Nanobody design against a Rhodococcus DUF3263 protein

A surface that mixes carboxylates with aromatic rings asks a binder to cover greasy patches while compensating charged groups for the water they lose. That was the problem at this largely helical site, near the N terminus of a DUF3263 domain-containing protein from Rhodococcus. All structures and effects described here were computed, and none was confirmed by experiment.

Target sequence: MMYSDDDAMLEFAKQWYPYGGGDDSDIFVEFGLPASAYFRRLAKLVEGSRGRRLSPEQIQGIRTVVRFRLARRQTAA

Starting nanobody: EVQLVESGGGLVQAGGSLRLSCAASGSIFGIFSSRWYRQAPGKQRELVASIGRNGFTLYVDSVKGRFTISRDNAENTLYLQMNSLKPEDTAVYYCWDMRLRMINGDYWGQGTQVTVSS

Numbering ran sequentially along each chain. In the starting model, the nanobody's CDR1 set Ile31 against target Tyr3, Phe32 against target Ala8, Glu11, Phe12 and Glu30, and Ser33 and Arg35 against the target's acidic Asp26/Glu30 patch. Arg53 in CDR2 paired with target Asp5, while Met98, Arg101 and Met102 in CDR3 gathered around target Trp16. A script chose the mutations, and each variant was built on and compared with the incumbent, the best design up to that point.

The Ile31Leu and Ser33Pro variant was predicted to be a weaker binder than the starting design. Ile31 had touched target Tyr3, and Ser33 had hydrogen-bonded to target Glu30 through both side chain and backbone; the variant could not be placed reliably. Proline has neither a hydroxyl nor a backbone NH, a plausible cause, although the leucine may have contributed.

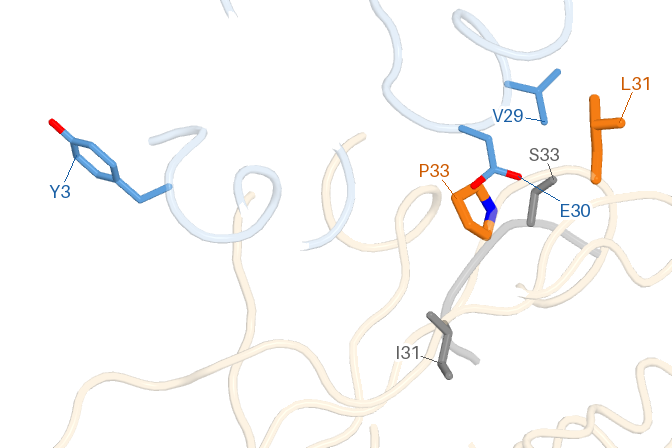
Ser33Pro and Ile31Leu near target Tyr3, Val29 and Glu30, with old side chains in gray, new ones in orange and target residues in blue. In every panel, a dashed line is a polar contact in that particular model; the description keeps to bonds found in a majority of the models.

Ile31Asn was predicted to enhance affinity and became the incumbent. Where isoleucine had only leaned on target Tyr3, asparagine hydrogen-bonded to the backbone of target Met1 and Tyr3 and lay against Met2 and Tyr3. Binder Phe32 also gained contact with that tyrosine. An amide probably suited this loop because it could satisfy exposed backbone groups.

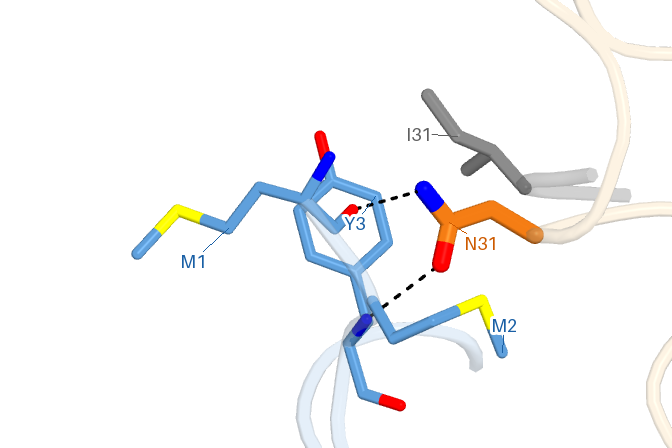
Ile31Asn beside target Met1, Met2 and Tyr3.

The sequence containing Ser33Leu and Arg53Lys was expected to bind far more loosely. Its binding mode was uncertain. The mutations altered both the serine bonded to target Glu30 and the CDR2 arginine that had bridged target Asp5, bonded to the Tyr3 backbone and touched Ala8. Either could have been responsible.

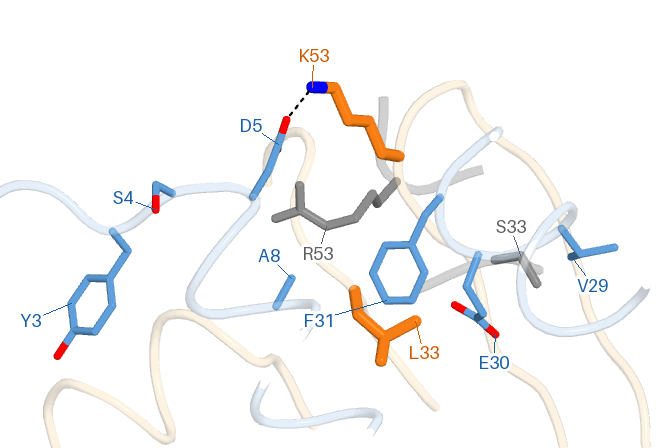
Arg53Lys and Ser33Leu with target Tyr3, Asp5, Ala8 and Glu30.

Asn31Ile with Met98Arg made for a much worse binder in the prediction. No dependable complex emerged. The reversion removed the amide that had bonded to the target's N-terminal backbone, and arginine replaced a methionine nestled among target Phe12, Trp16, Asp26 and Glu30. Since Ile31 had been workable at the start, a charge beside those rings was the likelier main problem.

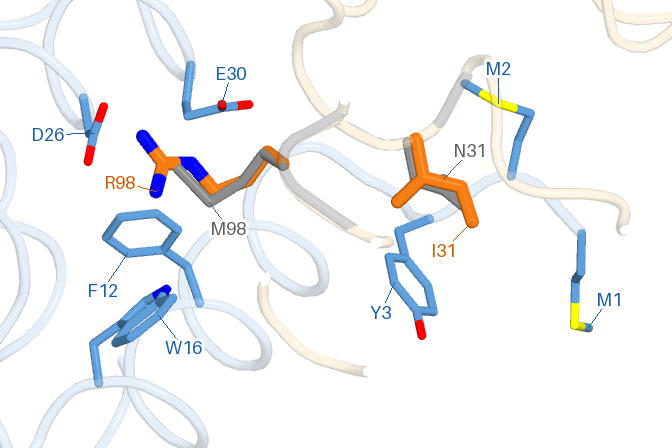
Met98Arg and Asn31Ile overlaid on the incumbent's pose, with target Met1, Tyr3, Phe12 and Trp16.

Versus the incumbent, the Arg53Tyr and Asn54Arg variant was probably much the weaker binder. Tyrosine could not reproduce the salt bridge from Arg53 to target Asp5, and Asn54 had made no lasting contact. Moving the positive charge one place along CDR2 apparently did not compensate, though the pose was too uncertain to inspect.

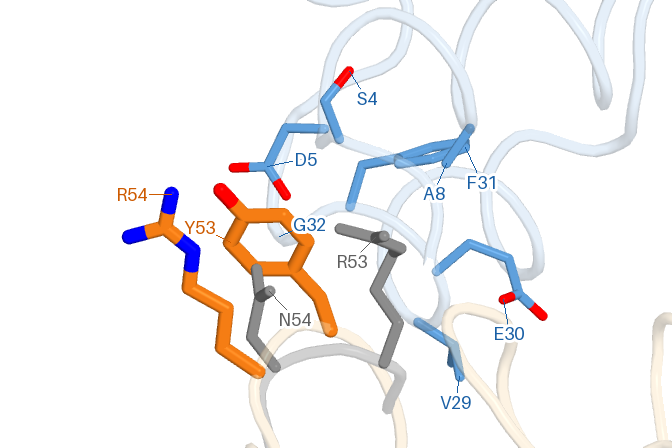
Arg53Tyr and Asn54Arg overlaid on the incumbent's pose, with target Asp5, Ala8 and Glu30.

Ser33Met with Asp106Asn was predicted to raise affinity, and both were carried forward. Methionine gave up the side-chain hydrogen bond to target Glu30, kept the backbone one, and stretched across target Asp26, Val29 and Glu30. Binder Arg35 lost its salt bridge to that glutamate, while binder Arg53 gained a backbone hydrogen bond to it. Position 106 in CDR3 had no steady contact either way, but shedding a negative charge may have helped against an acidic target. Their shares could not be separated.

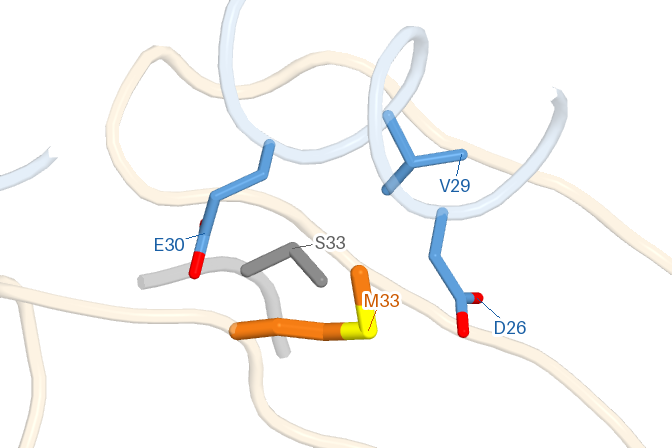
Ser33Met beside target Asp26, Val29 and Glu30.

With Phe32Tyr and Arg99Phe, the nanobody was modelled as binding far more loosely. Phe32 had rested against target Tyr3, Ala8 and Glu11, and Arg99 in CDR3 had hydrogen-bonded to target Tyr3 in this incumbent. Phenylalanine could not donate that bond, but without a trustworthy structure the loss could not be assigned to either mutation.

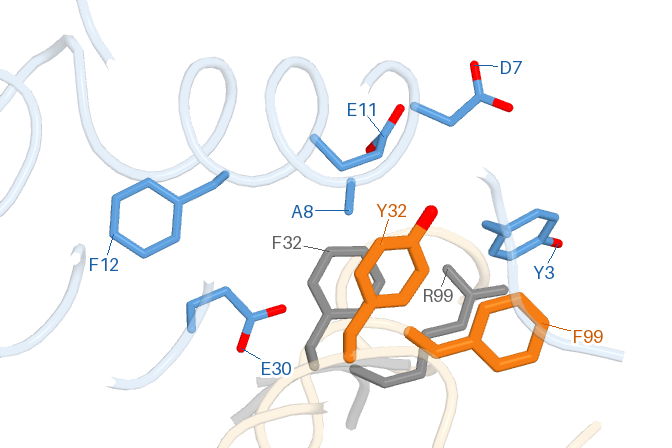
Phe32Tyr and Arg99Phe with target Tyr3, Ala8, Glu11 and Phe12.

Arg53Lys and Arg101Lys together gave a much worse predicted binder. Arg53 had engaged target Tyr3, Asp5, Ala8, Glu30 and Phe31, and Arg101 had lain against target Trp16. The new contacts were unresolved. Because charge was conserved, the result suggested that at least one position relied on arginine's reach or its flat guanidinium group.

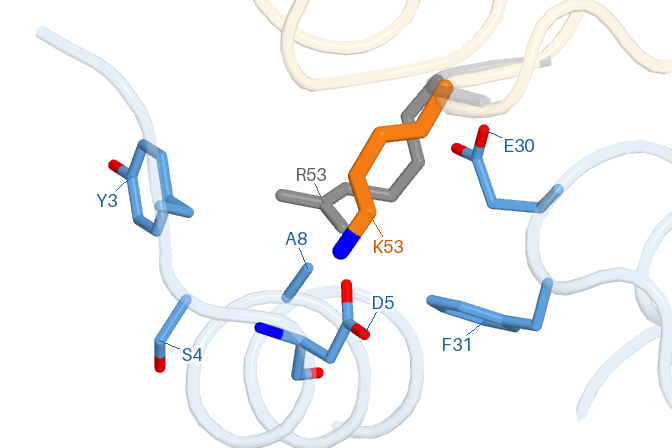
Arg53Lys overlaid on the incumbent's pose, with target Tyr3, Asp5, Ala8, Glu30 and Phe31.

The variant combining Met33Ser, Ser50Ala, Gly52Pro and Phe56Asn was predicted to be the stronger binder and took over as incumbent. Serine recovered its side-chain hydrogen bond to target Glu30, and binder Arg35 regained its salt bridge there, while binder Arg53 let go of that glutamate. In CDR2, position 50 still only grazed target Val29, and position 52 Val29 and Glu30, whereas Asn56 lost the phenylalanine's contact with target Val29 and Gly32. Restored polar pairing or a proline-stiffened loop may have helped, but neither was tested alone.

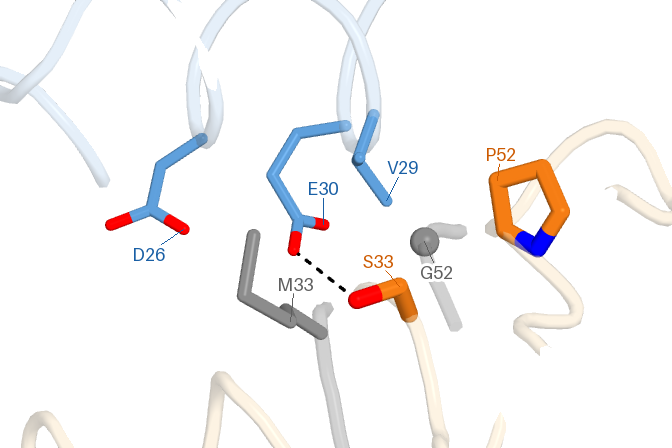
Met33Ser and Gly52Pro near target Asp26, Val29 and Glu30.

The combination of Arg35Tyr, Pro52Tyr, Arg53Tyr and Met98Arg was predicted to reduce affinity sharply. It yielded no credible placement. Tyrosines replaced the arginines paired with target Asp26, Glu30 and Asp5, along with a proline at the rim, while a charge replaced the methionine beside target Phe12. Too much changed to single out a cause.

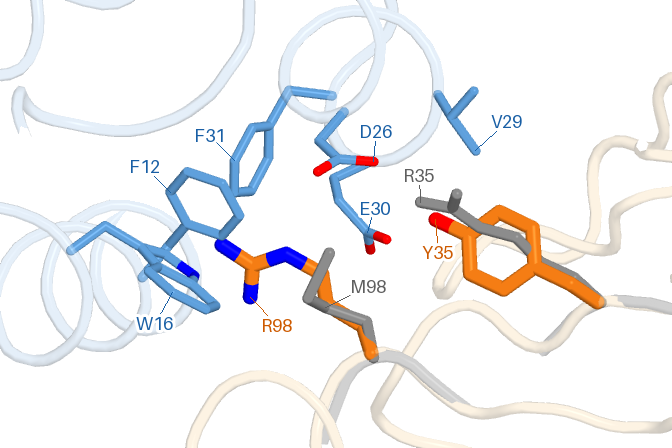
Met98Arg and Arg35Tyr overlaid on the incumbent's pose, with target Phe12, Trp16, Asp26 and Glu30.

The sequence carrying Arg35Met alone was expected to bind far more loosely. Arg35 had formed salt bridges with target Asp26 and Glu30 while touching Val29, and without it the complex was poorly defined. Methionine offered a long, flexible chain but no charge or hydrogen-bond donor, so the loss most likely reflected unpartnered carboxylates.

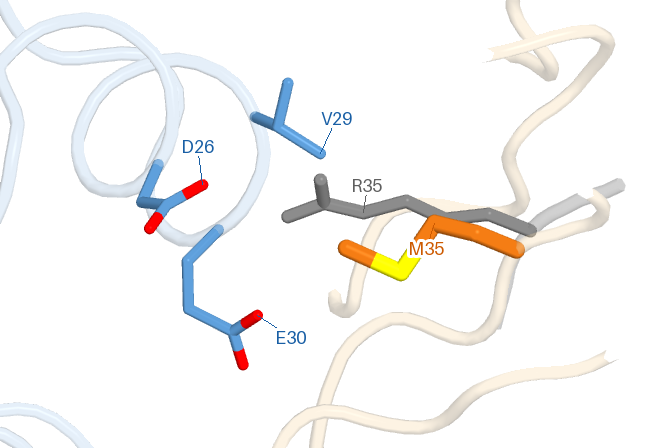
Arg35Met beside target Asp26, Val29 and Glu30.

Gly30Lys, Asn31Phe, Phe32Trp and Ser33His made for a far poorer binder in the model. Every mutation enlarged a CDR1 residue, from the glycine skimming target Met2 to the serine bonded to target Glu30, and the amide serving the target's N-terminal backbone disappeared. Crowding and lost hydrogen bonds were both plausible, but no firm pose was available to distinguish them.

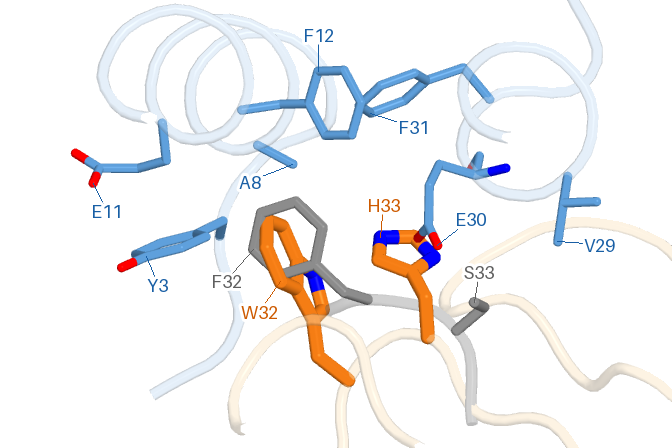
Phe32Trp and Ser33His overlaid on the incumbent's pose, with target Tyr3, Ala8, Phe12 and Glu30.

The Phe32Tyr and Arg99Gly variant was probably a stronger binder than the incumbent, which it replaced. Tyrosine kept the ring's contacts with target Tyr3, Ala8, Phe12 and Glu30 and added hydrogen bonding to the backbone of Ala8 and Phe12. Arg99 had no steady contact by this stage, nor did glycine. The added bonding was an attractive explanation, but Phe32Tyr had fared badly alongside Arg99Phe in an earlier background, so position 99 or the surrounding sequence evidently mattered too.

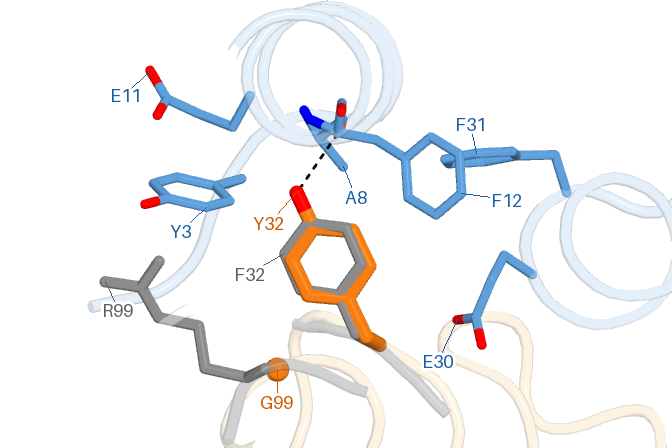
Phe32Tyr and Arg99Gly with target Tyr3, Ala8, Phe12 and Glu30.

Tyr32Lys with Pro52Ile was predicted to lower affinity greatly. The nanobody no longer settled into a clear position. Lysine removed the ring seated among target Tyr3, Ala8 and Phe12, together with its hydroxyl. That seemed more costly than replacing a proline that merely brushed target Val29 and Glu30, although a change in CDR2 shape could not be excluded.

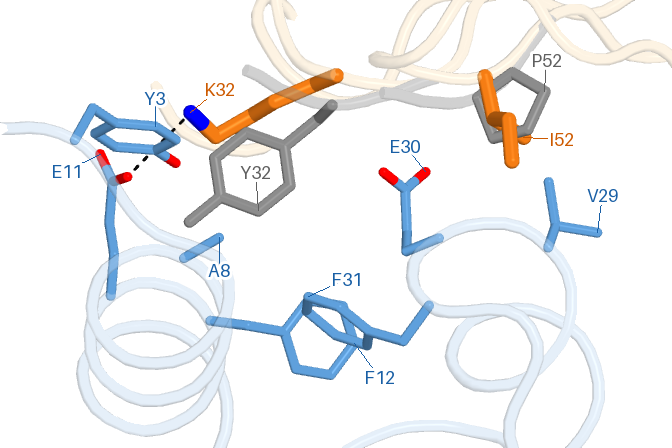
Tyr32Lys and Pro52Ile with target Tyr3, Ala8, Phe12, Val29 and Glu30.

The sequence containing Asn31Arg, Tyr32Met, Arg35Lys and Arg53Asn bound far more loosely, according to the prediction. It replaced the side chains that had bonded to the target's backbone from Met1 to Phe12 and paired with its Asp5, Asp26 and Glu30. Nothing reliable could be said about the new contacts or the individual mutations.

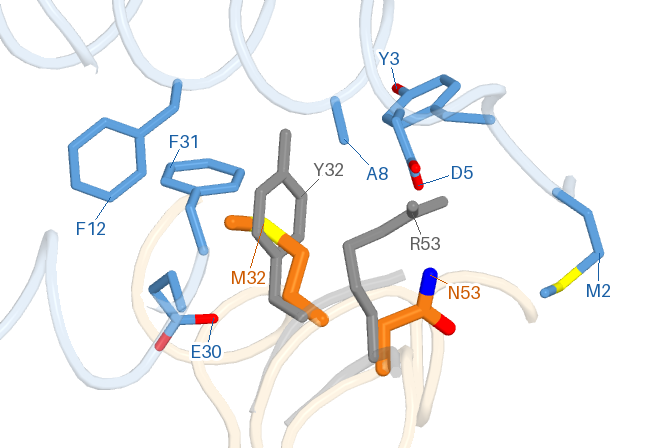
Tyr32Met and Arg53Asn overlaid on the incumbent's pose, with target Tyr3, Asp5, Ala8 and Phe12.

Pro52Lys made for a worse predicted binder. Proline had lightly touched target Val29 and Glu30, and lysine lightly touched target Phe28 and Val29 without forming a salt bridge. Such marginal contacts explained little; the proline may instead have helped hold the loop carrying binder Arg53 in shape.

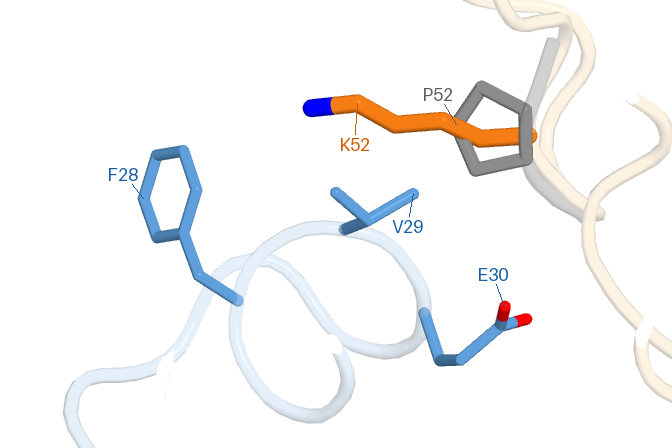
Pro52Lys near target Phe28, Val29 and Glu30.

Versus the incumbent, the Ser33Arg variant was probably far weaker. Serine's hydrogen bonding to target Glu30 gave way to an ill-defined complex, despite the complementary charge. Methionine had been accommodated here earlier, so length alone was an unlikely cause. A bulky cation close to binder Arg35, which already served that glutamate, may have been the difficulty.

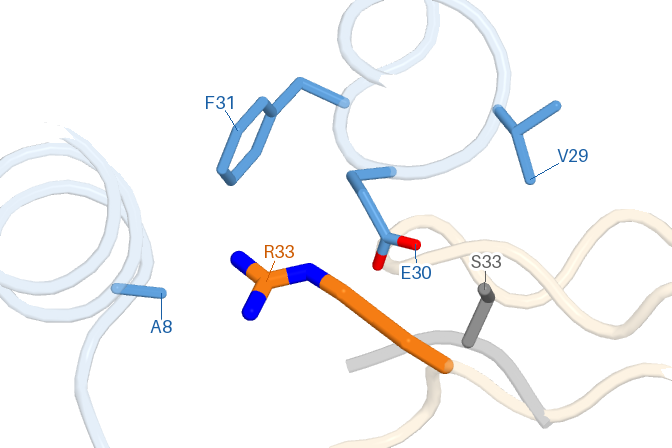
Ser33Arg overlaid on the incumbent's pose, with target Ala8, Val29, Glu30 and Phe31.

Leu58Lys, Met98Lys, Arg101Gly and Gly105Ser were together predicted to cut affinity steeply. Lysines replaced the CDR2 leucine against target Val29 and the methionine against target Phe12, and glycine removed the side chain covering target Trp16. Gly105 had made no persistent contact. Lost nonpolar contact was a reasonable inference, though the variant's placement was unreliable.

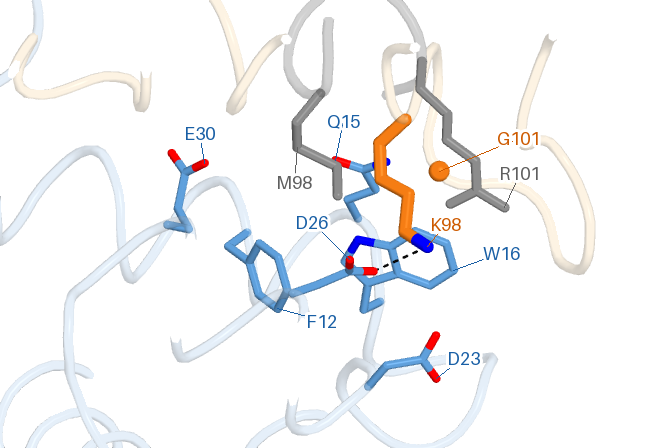
Met98Lys and Arg101Gly with target Phe12, Trp16, Asp26 and Glu30.

The best design overall was the incumbent established by Phe32Tyr and Arg99Gly, which also carried Ile31Asn, Ser50Ala, Gly52Pro, Phe56Asn and Asp106Asn. It was predicted to bind far better than the start, and its interface was modelled with confidence.

Final nanobody: EVQLVESGGGLVQAGGSLRLSCAASGSIFGNYSSRWYRQAPGKQRELVAAIPRNGNTLYVDSVKGRFTISRDNAENTLYLQMNSLKPEDTAVYYCWDMGLRMINGNYWGQGTQVTVSS

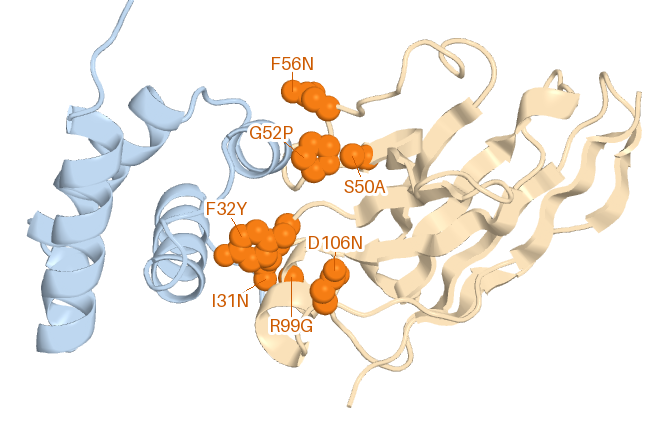
The whole final complex, with the target in pale blue, the binder in pale orange and side chains that differ from the start as orange spheres.

The predictions favored a binder that met each part of this site with matching chemistry. In CDR1, that meant an amide at 31 for the target's N-terminal backbone, an aromatic ring at 32 against target Ala8 and Phe12 (tyrosine, when accompanied by Gly99), serine or possibly methionine at 33 with its backbone bonded to target Glu30, and arginine at 35 for target Asp26 and Glu30. In CDR2, they favored arginine at 53 for target Asp5, with proline preferred to lysine at 52. Binder Leu58, Met98, Arg101 and Met102 covered target Val29, Phe12 and Trp16, although Met102 was never varied and the others, like Arg53, changed only in combinations.

The predictions argued against neutralizing binder position 35, replacing Arg53 even with lysine, enlarging much of CDR1 at once, or introducing cations at 32, 33, 52 or 98. Acidic as the target was, positive charge appeared useful only where the side chain fitted and found a partner.